# Reshaping a minibinder for LSm3, side chain by side chain

The target was the U6 snRNA-associated Sm-like protein LSm3 from Saccharomycetales.

Target sequence: MSTIQAEQQQDQQPLDLIRFQLDEYVLVKLRGARELKGKLQGYDSHCNMVLSDAEETIYTSNEDDDSENTSEEPIVKKTAMVFVRGDSVILISPIQ

Starting binder: SSYLEKFIKKLKKMAEELPDPKDKEGFAEFLESMLEDFEENGPDEEEVKEAMEMLEEIIKALKS

Predicted starting complex, target first:
Amino acid sequence: MSTIQAEQQQDQQPLDLIRFQLDEYVLVKLRGARELKGKLQGYDSHCNMVLSDAEETIYTSNEDDDSENTSEEPIVKKTAMVFVRGDSVILISPIQ
Amino acid sequence: SSYLEKFIKKLKKMAEELPDPKDKEGFAEFLESMLEDFEENGPDEEEVKEAMEMLEEIIKALKS
Repeated sequence: MSTIQAEQQQDQQPLDLIRFQLDEYVLVKLRGARELKGKLQGYDSHCNMVLSDAEETIYTSNEDDDSENTSEEPIVKKTAMVFVRGDSVILISPIQ
Repeated sequence: SSYLEKFIKKLKKMAEELPDPKDKEGFAEFLESMLEDFEENGPDEEEVKEAMEMLEEIIKALKS
């Protein structure tokens, strides 16, 4: 059994993402009831990533019907640039 | 182009402002992966070479 080994392997290239996906916006669900929305600037194979123009939403888990906490608004943080550790990422979804 | 240079400068600022040693470690790993991609697959352009030099400096600072 002979085989032709033609190894044309293409790794993901963060530089190409930065150069060609300037307005790629994503929703990132993080552990701990947190979400990020922002422009994907780069990532690696471990899902570490950098987002720009980011908005982090932190949901409080006061679902114990505590009526004294009736204003259960999530905490919203805006950051020009944020680094996200890959081990915190649950899901990444494009935003159109 | 100036976009790549501006992006790397923003990464430098982020590295300087990270307070948690664990985040610094993860960020250094991210930057090392990006540097490897530039070395293996990046275009042979002066702009990219300058970006790689800047990345090396940031990584060194994160590990110091």

All structures and outcomes here were computed rather than measured, so experiments might tell a different story.

## Round 1

The first substitution changed the binder's phenylalanine 27 to tryptophan, at a helix 2 site that rested against target Phe83. The variant ranked lower than the starting design, which remained the incumbent. It could not be placed reliably on the target, perhaps because the larger ring did not fit.

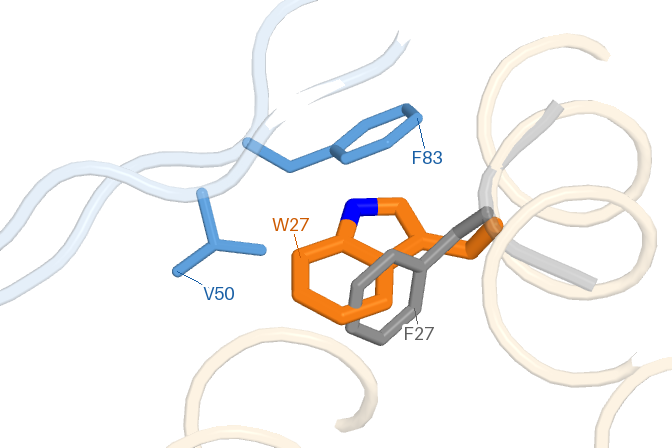
Phenylalanine 27 to tryptophan, overlaid on the earlier pose, with the old side chain gray, the new one orange, and target Val50 and Phe83 blue. Throughout, dashed lines are the polar contacts of just the one model drawn; a bond that most other predictions lack is treated as absent in the text.

## Round 2

In a binder loop, proline 19 to glutamate replaced a residue with no lasting target contact. This scored far above the incumbent and was carried forward. Glu19 made no steady contact either, but binder Phe30 gained target Met49, while binder Lys22 lost a backbone hydrogen bond to target Arg85. These contacts hardly explain the gain; removing a rigid proline may have let the loop settle better.

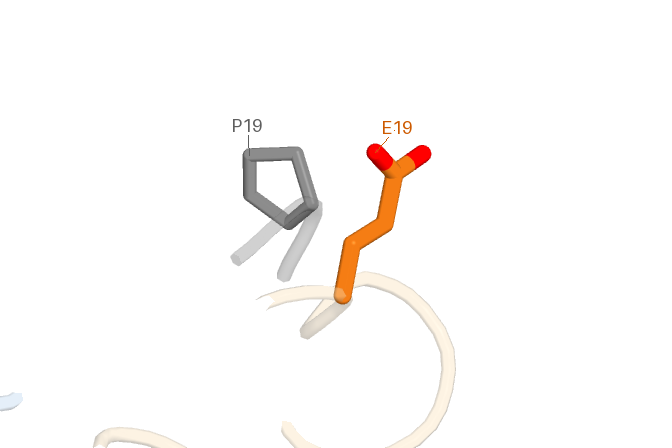
Proline 19 to glutamate, with no target residue near enough to draw.

## Round 3

Helix 2 received glutamate 29 to aspartate and phenylalanine 38 to glutamine. Glu29 had grazed target Asp44 and Asn48, and Phe38 had leaned on target Leu15. The pair was predicted to be strongly deleterious. The binder shifted, leaving Asp29 brushing target Asp44 and Gln38 brushing target Ile18, and its Tyr3, Phe7 and Leu11 lost contacts. Giving up a hydrophobic ring is a plausible cause, though neither change was tested alone.

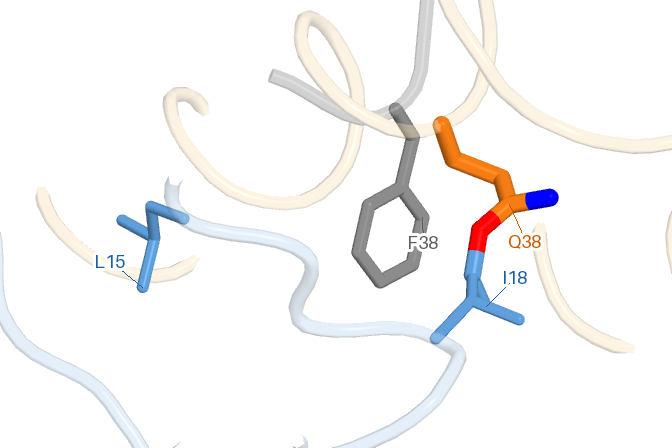
Phenylalanine 38 to glutamine, beside target Leu15 and Ile18.

## Round 4

Tyrosine 3 to proline came with glutamate 29 to valine. Tyr3 had lain against target Ile18 and Gln21, while Glu29 skimmed target Asp44 and Asn48. The variant ranked higher and became the incumbent. Pro3 kept the Gln21 contact, and Val29 lightly met target Asp44, His46 and Asn48. Removing a negative charge near Asp44 may have helped, as may stiffening the binder's N-terminus.

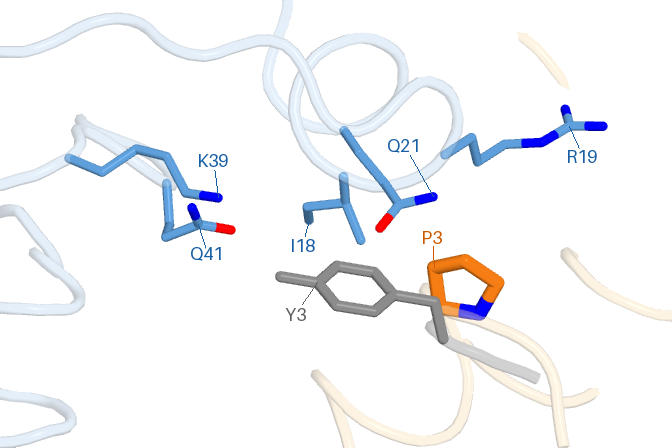
Tyrosine 3 to proline, with target residues including Ile18, Gln21 and Gln41.

## Round 5

Next came aspartate 20 to asparagine in a loop and glutamate 47 to arginine in helix 3. The two acids had brushed target Arg85 and Arg19, respectively. This design scored below the incumbent. The binder moved, and neither new residue held a contact, suggesting that negative charge had suited the neighborhood of those arginines.

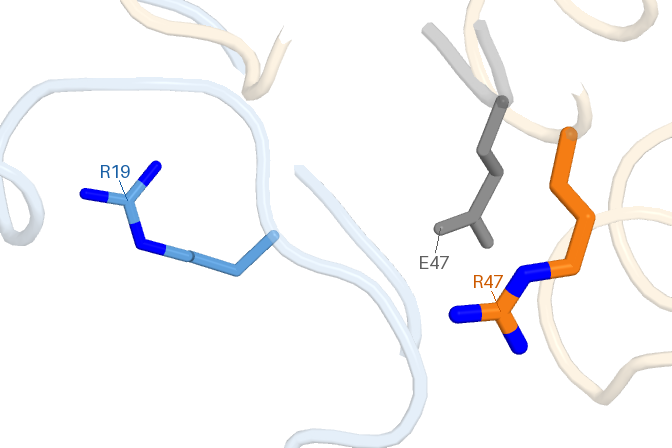
Glutamate 47 to arginine, shown with target Arg19.

## Round 6

This round paired phenylalanine 27 to proline with aspartate 37 to threonine, at sites touching target Phe83 and Pro14, respectively. It ranked far lower, and no dependable bound arrangement emerged. Proline lacks the backbone hydrogen a helix needs and probably disrupted helix 2, although the threonine may also have contributed.

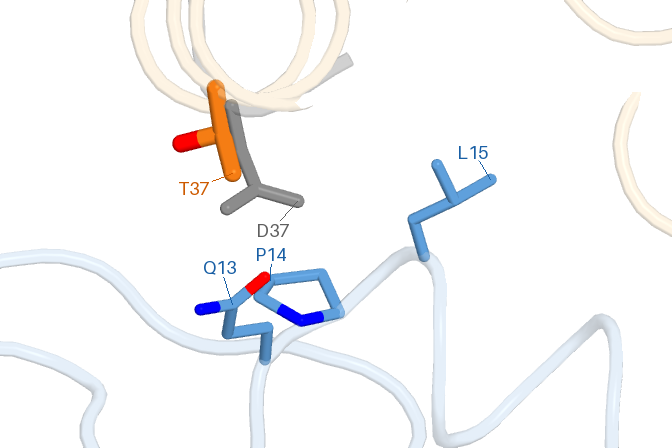
Aspartate 37 to threonine, overlaid on the earlier pose near target Gln13, Pro14 and Leu15.

## Round 7

Lysine 22 to glutamate was combined with aspartate 37 to methionine, both in helix 2. Lys22 had just reached target Arg85, and Asp37 had sat against target Pro14. The result scored far below the incumbent. Yet Glu22 formed a salt bridge with Arg85, and Met37 settled against target Ile18 and Arg19. These attractive-looking contacts do not explain the drop.

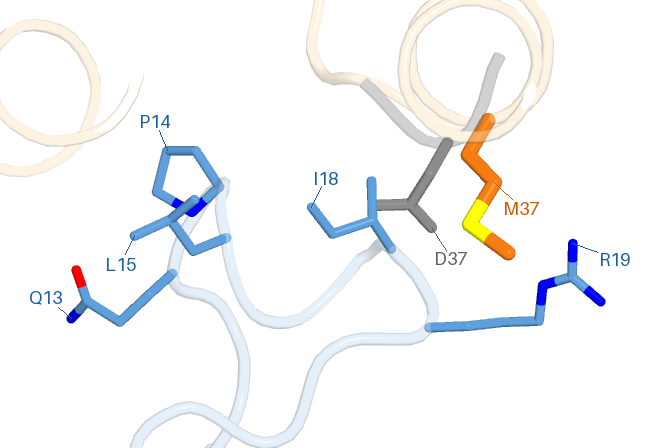
Aspartate 37 to methionine, with target residues including Pro14, Ile18 and Arg19.

## Round 8

Glycine 26 to alanine added a methyl group where helix 2 passed close to target Asn48 and Phe83. The substitution was predicted to be neutral and was not kept. Ala26 nestled against target Phe83 and Arg85, so there was apparently room for it but little to gain.

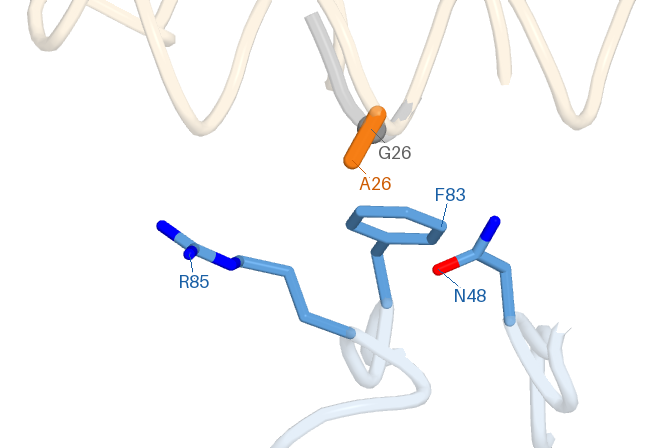
Glycine 26 to alanine, among target Asn48, Phe83 and Arg85.

## Round 9

Phenylalanine 7 to tryptophan accompanied lysine 22 to serine. From helix 1, Phe7 had engaged target Ile18, Gln41, Val50 and Met81, whereas Lys22 only grazed target Arg85. The pair ranked far lower, and the binder's placement became uncertain. Tryptophan may have overfilled a snug site, but its effect cannot be separated from the serine's.

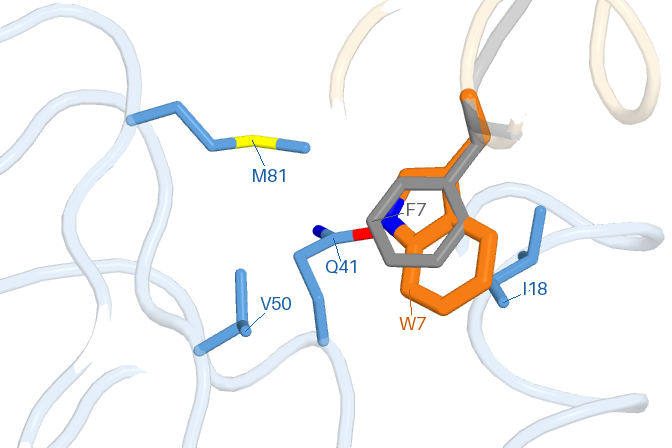
Phenylalanine 7 to tryptophan, overlaid on the earlier pose among target Ile18, Gln41, Val50 and Met81.

## Round 10

Helix 2 took aspartate 23 to tyrosine and valine 29 to tyrosine. Asp23 had formed a salt bridge with target Arg85, and Val29 had skimmed target Asp44, His46 and Asn48. Together they were predicted to be strongly deleterious. No trustworthy complex resulted, possibly because a charge pair was lost while bulky rings arrived beside polar surface.

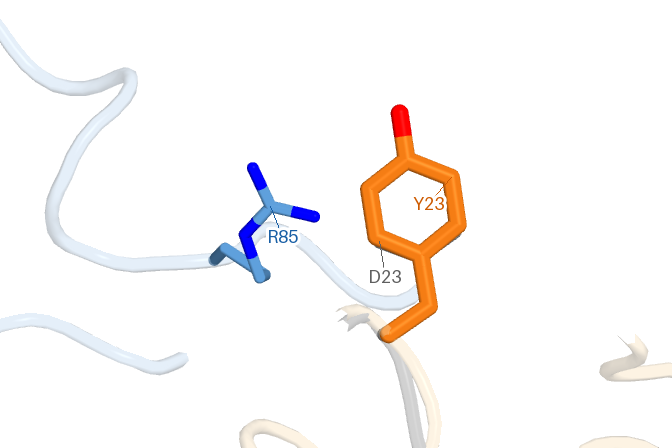
Aspartate 23 to tyrosine, overlaid on the earlier pose beside target Arg85.

## Round 11

Methionine 34 to phenylalanine altered a helix 2 residue in faint contact with target Ile18. It scored below the incumbent. Phe34 met target Phe20 and the binder shifted, hinting that a rigid ring was harder to accommodate than flexible methionine.

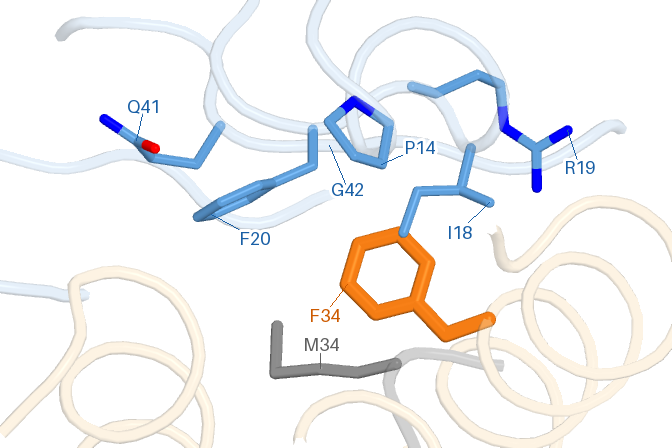
Methionine 34 to phenylalanine, with target residues including Ile18 and Phe20.

## Round 12

Aspartate 37 to methionine returned on its own, again replacing the residue beside target Pro14. It ranked lower. Met37 now lay against target Phe20, which apparently did not compensate for losing the small acidic side chain. The steeper fall in round 7 suggests that Glu22 had added its own cost there, despite its salt bridge.

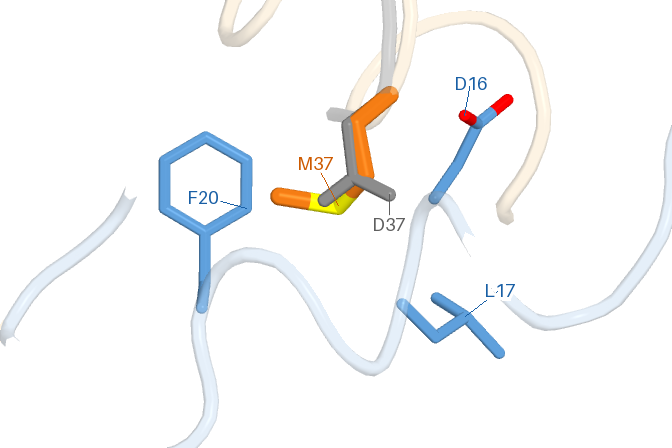
Aspartate 37 to methionine near target Asp16, Leu17 and Phe20, with the old binder overlaid on the new pose.

## Round 13

Leucine 11 to valine in helix 1 was joined by glycine 42 to alanine in a loop. Leu11 had pressed on target Val50, and binder Gly42 had brushed target Leu15. The variant scored far below the incumbent. In the shifted complex, neither new residue kept a contact. Binder Phe7 lost target Gln41 and binder Met14 lost target Phe83, though binder Phe30 gained target Asp44. Valine may have been too short, or the loop may have needed glycine's flexibility.

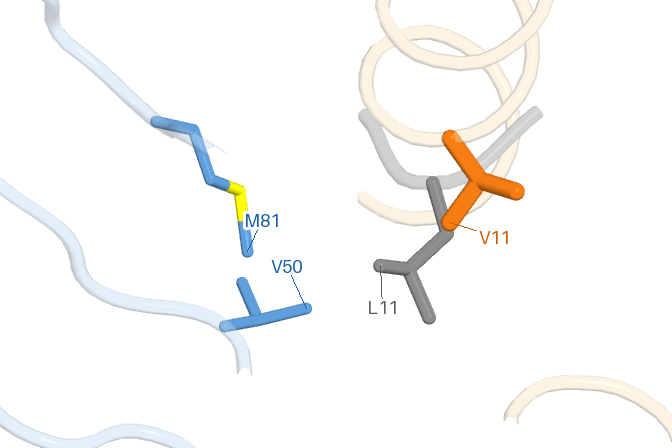
Leucine 11 to valine, shown with target Val50 and Met81.

## Round 14

Aspartate 23 to threonine changed only the binder's salt-bridge partner for target Arg85. This was predicted to be deleterious. Thr23 rested on target Phe83 instead, and the binder moved so that its Phe7, Phe30 and Asn41 reached target Phe20, Asp44 and Leu17, respectively. The added packing seemingly could not replace the charge pair.

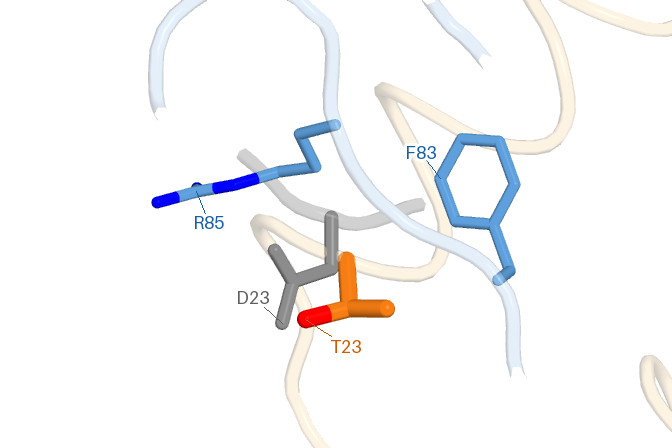
Aspartate 23 to threonine, beside target Phe83 and Arg85.

## Round 15

Phenylalanine 7 to tyrosine was tried with aspartate 23 to valine. Phe7 had sat among target Ile18, Gln41, Val50 and Met81, with Asp23 paired to target Arg85. The design ranked far lower and had no reliable docking position. Valine cannot form a salt bridge, and a hydroxyl in a largely hydrophobic site may have compounded that loss.

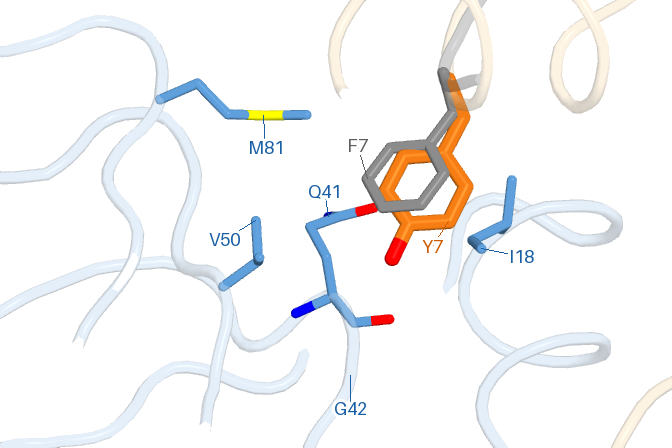
Phenylalanine 7 to tyrosine, overlaid on the earlier pose with target residues including Ile18, Val50 and Met81.

## Round 16

Helix 1 received leucine 4 to methionine and lysine 10 to arginine. Leu4 had contacted target Leu15, Ile18 and Arg19, while Lys10 lay along target Met81. The pair scored below the incumbent. Arg10 retained Met81, but the binder shifted, bringing its Met4, Phe7 and Phe38 against target Phe20. Losing leucine's fit may have mattered more than the conservative swap at position 10.

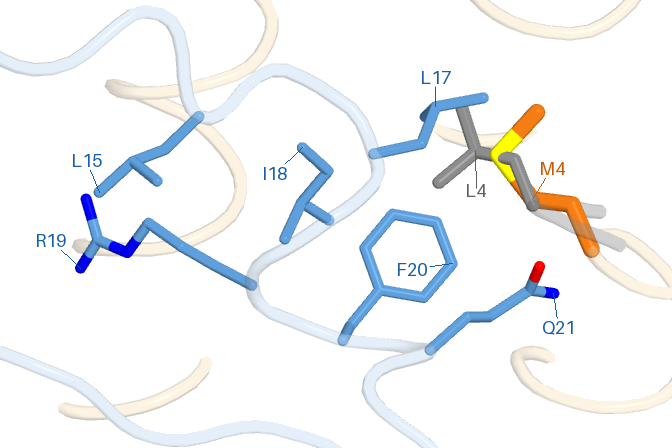
Leucine 4 to methionine, with target residues including Leu15, Ile18, Arg19 and Phe20.

## Round 17

Serine 2 to isoleucine and leucine 18 to methionine changed two loop residues that lacked steady target contacts. They were predicted to be beneficial, and both joined the incumbent. As the binder repositioned, Ile2 made a backbone hydrogen bond to target Gln21, and Met18 reached target Phe83. Either could account for the gain, with methionine's long, flexible chain plausibly suiting the aromatic ring.

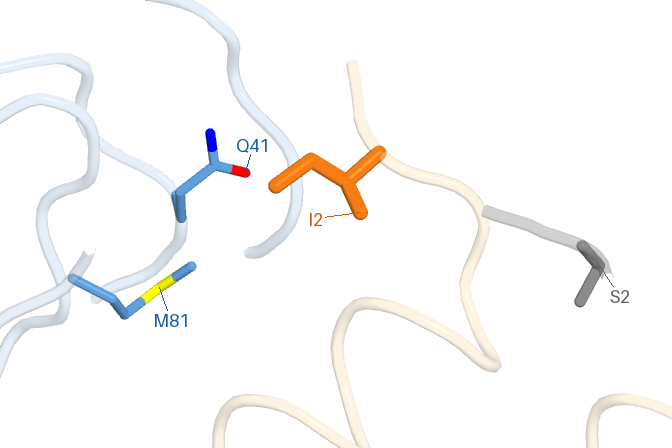
Serine 2 to isoleucine near target Gln41 and Met81, with the old binder overlaid on the new pose.

## Round 18

Methionine 18 to tyrosine came with aspartate 23 to threonine. Met18 had touched target Phe83, and Asp23 had bridged to target Arg85. This combination ranked lower. Both new residues lay against Phe83, and Tyr18 hydrogen-bonded to its backbone. However, the Arg85 salt bridge disappeared, as did one between binder Asp37 and target Arg19, and those losses probably outweighed the additions.

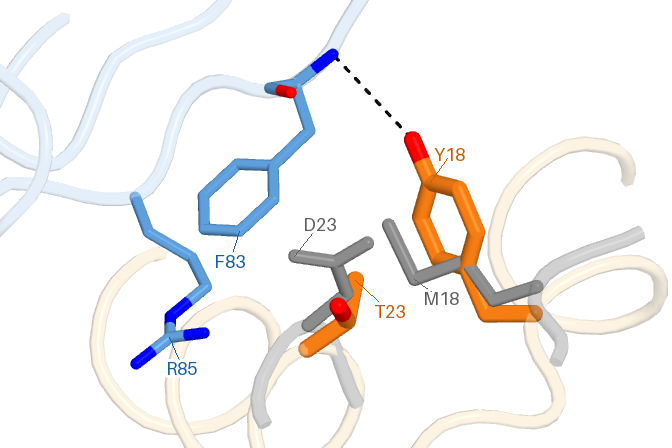
Methionine 18 to tyrosine and aspartate 23 to threonine, beside target Phe83 and Arg85.

## Round 19

Lysine 22 to phenylalanine was paired with glutamate 40 to aspartate in helix 2. Lys22 had by now been resting against target Arg85, while Glu40 had no stable contact. The variant scored below the incumbent. Phe22 made a backbone hydrogen bond to Arg85 and Asp40 stayed unengaged, but the binder shifted and its Asp23 lost the salt bridge, a likely source of the penalty.

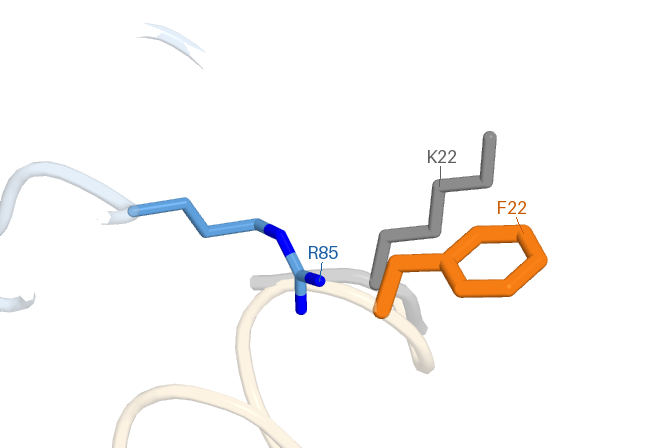
Lysine 22 to phenylalanine, shown with target Arg85.

## The final design

The best design came from round 17 and ranked far higher than the start, with a confidently predicted interface. It carried serine 2 to isoleucine, tyrosine 3 to proline, leucine 18 to methionine, proline 19 to glutamate and glutamate 29 to valine.

Final binder: SIPLEKFIKKLKKMAEEMEDPKDKEGFAVFLESMLEDFEENGPDEEEVKEAMEMLEEIIKALKS

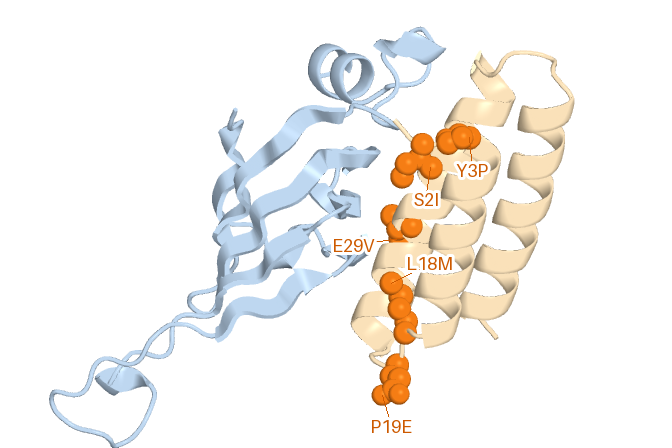
The whole final complex, with the target pale blue, the binder pale orange, and side chains that differ from the start as orange spheres.

## What LSm3 wants from a binder

The predictions favored a hydrophobic face over the target's strand residues Val50, Met81 and Phe83, supplied by binder Phe7, Met14, Met18, Phe27 and Phe30, with Lys10 alongside. Binder Met34 and Phe38 extended that face to target Phe20 and Leu15. Bulkier rings at binder positions 27 and 34 were disfavored, as were paired substitutions that altered Leu4, Phe7, Leu11 or Phe38.

They also favored aspartates at binder positions 23 and 37, opposite target Arg85 and Arg19. Every variant that replaced either ranked lower, as did every variant replacing binder Lys22, although that residue was never changed alone.

The predicted gains came around the edges: glutamate in place of proline at binder position 19, proline 3 together with uncharged valine 29, and hydrophobic isoleucine 2 together with methionine 18. Overall, the predictions favored keeping the core's fit, adjusting the loops and rim, and avoiding trades of those aspartate salt bridges for extra packing.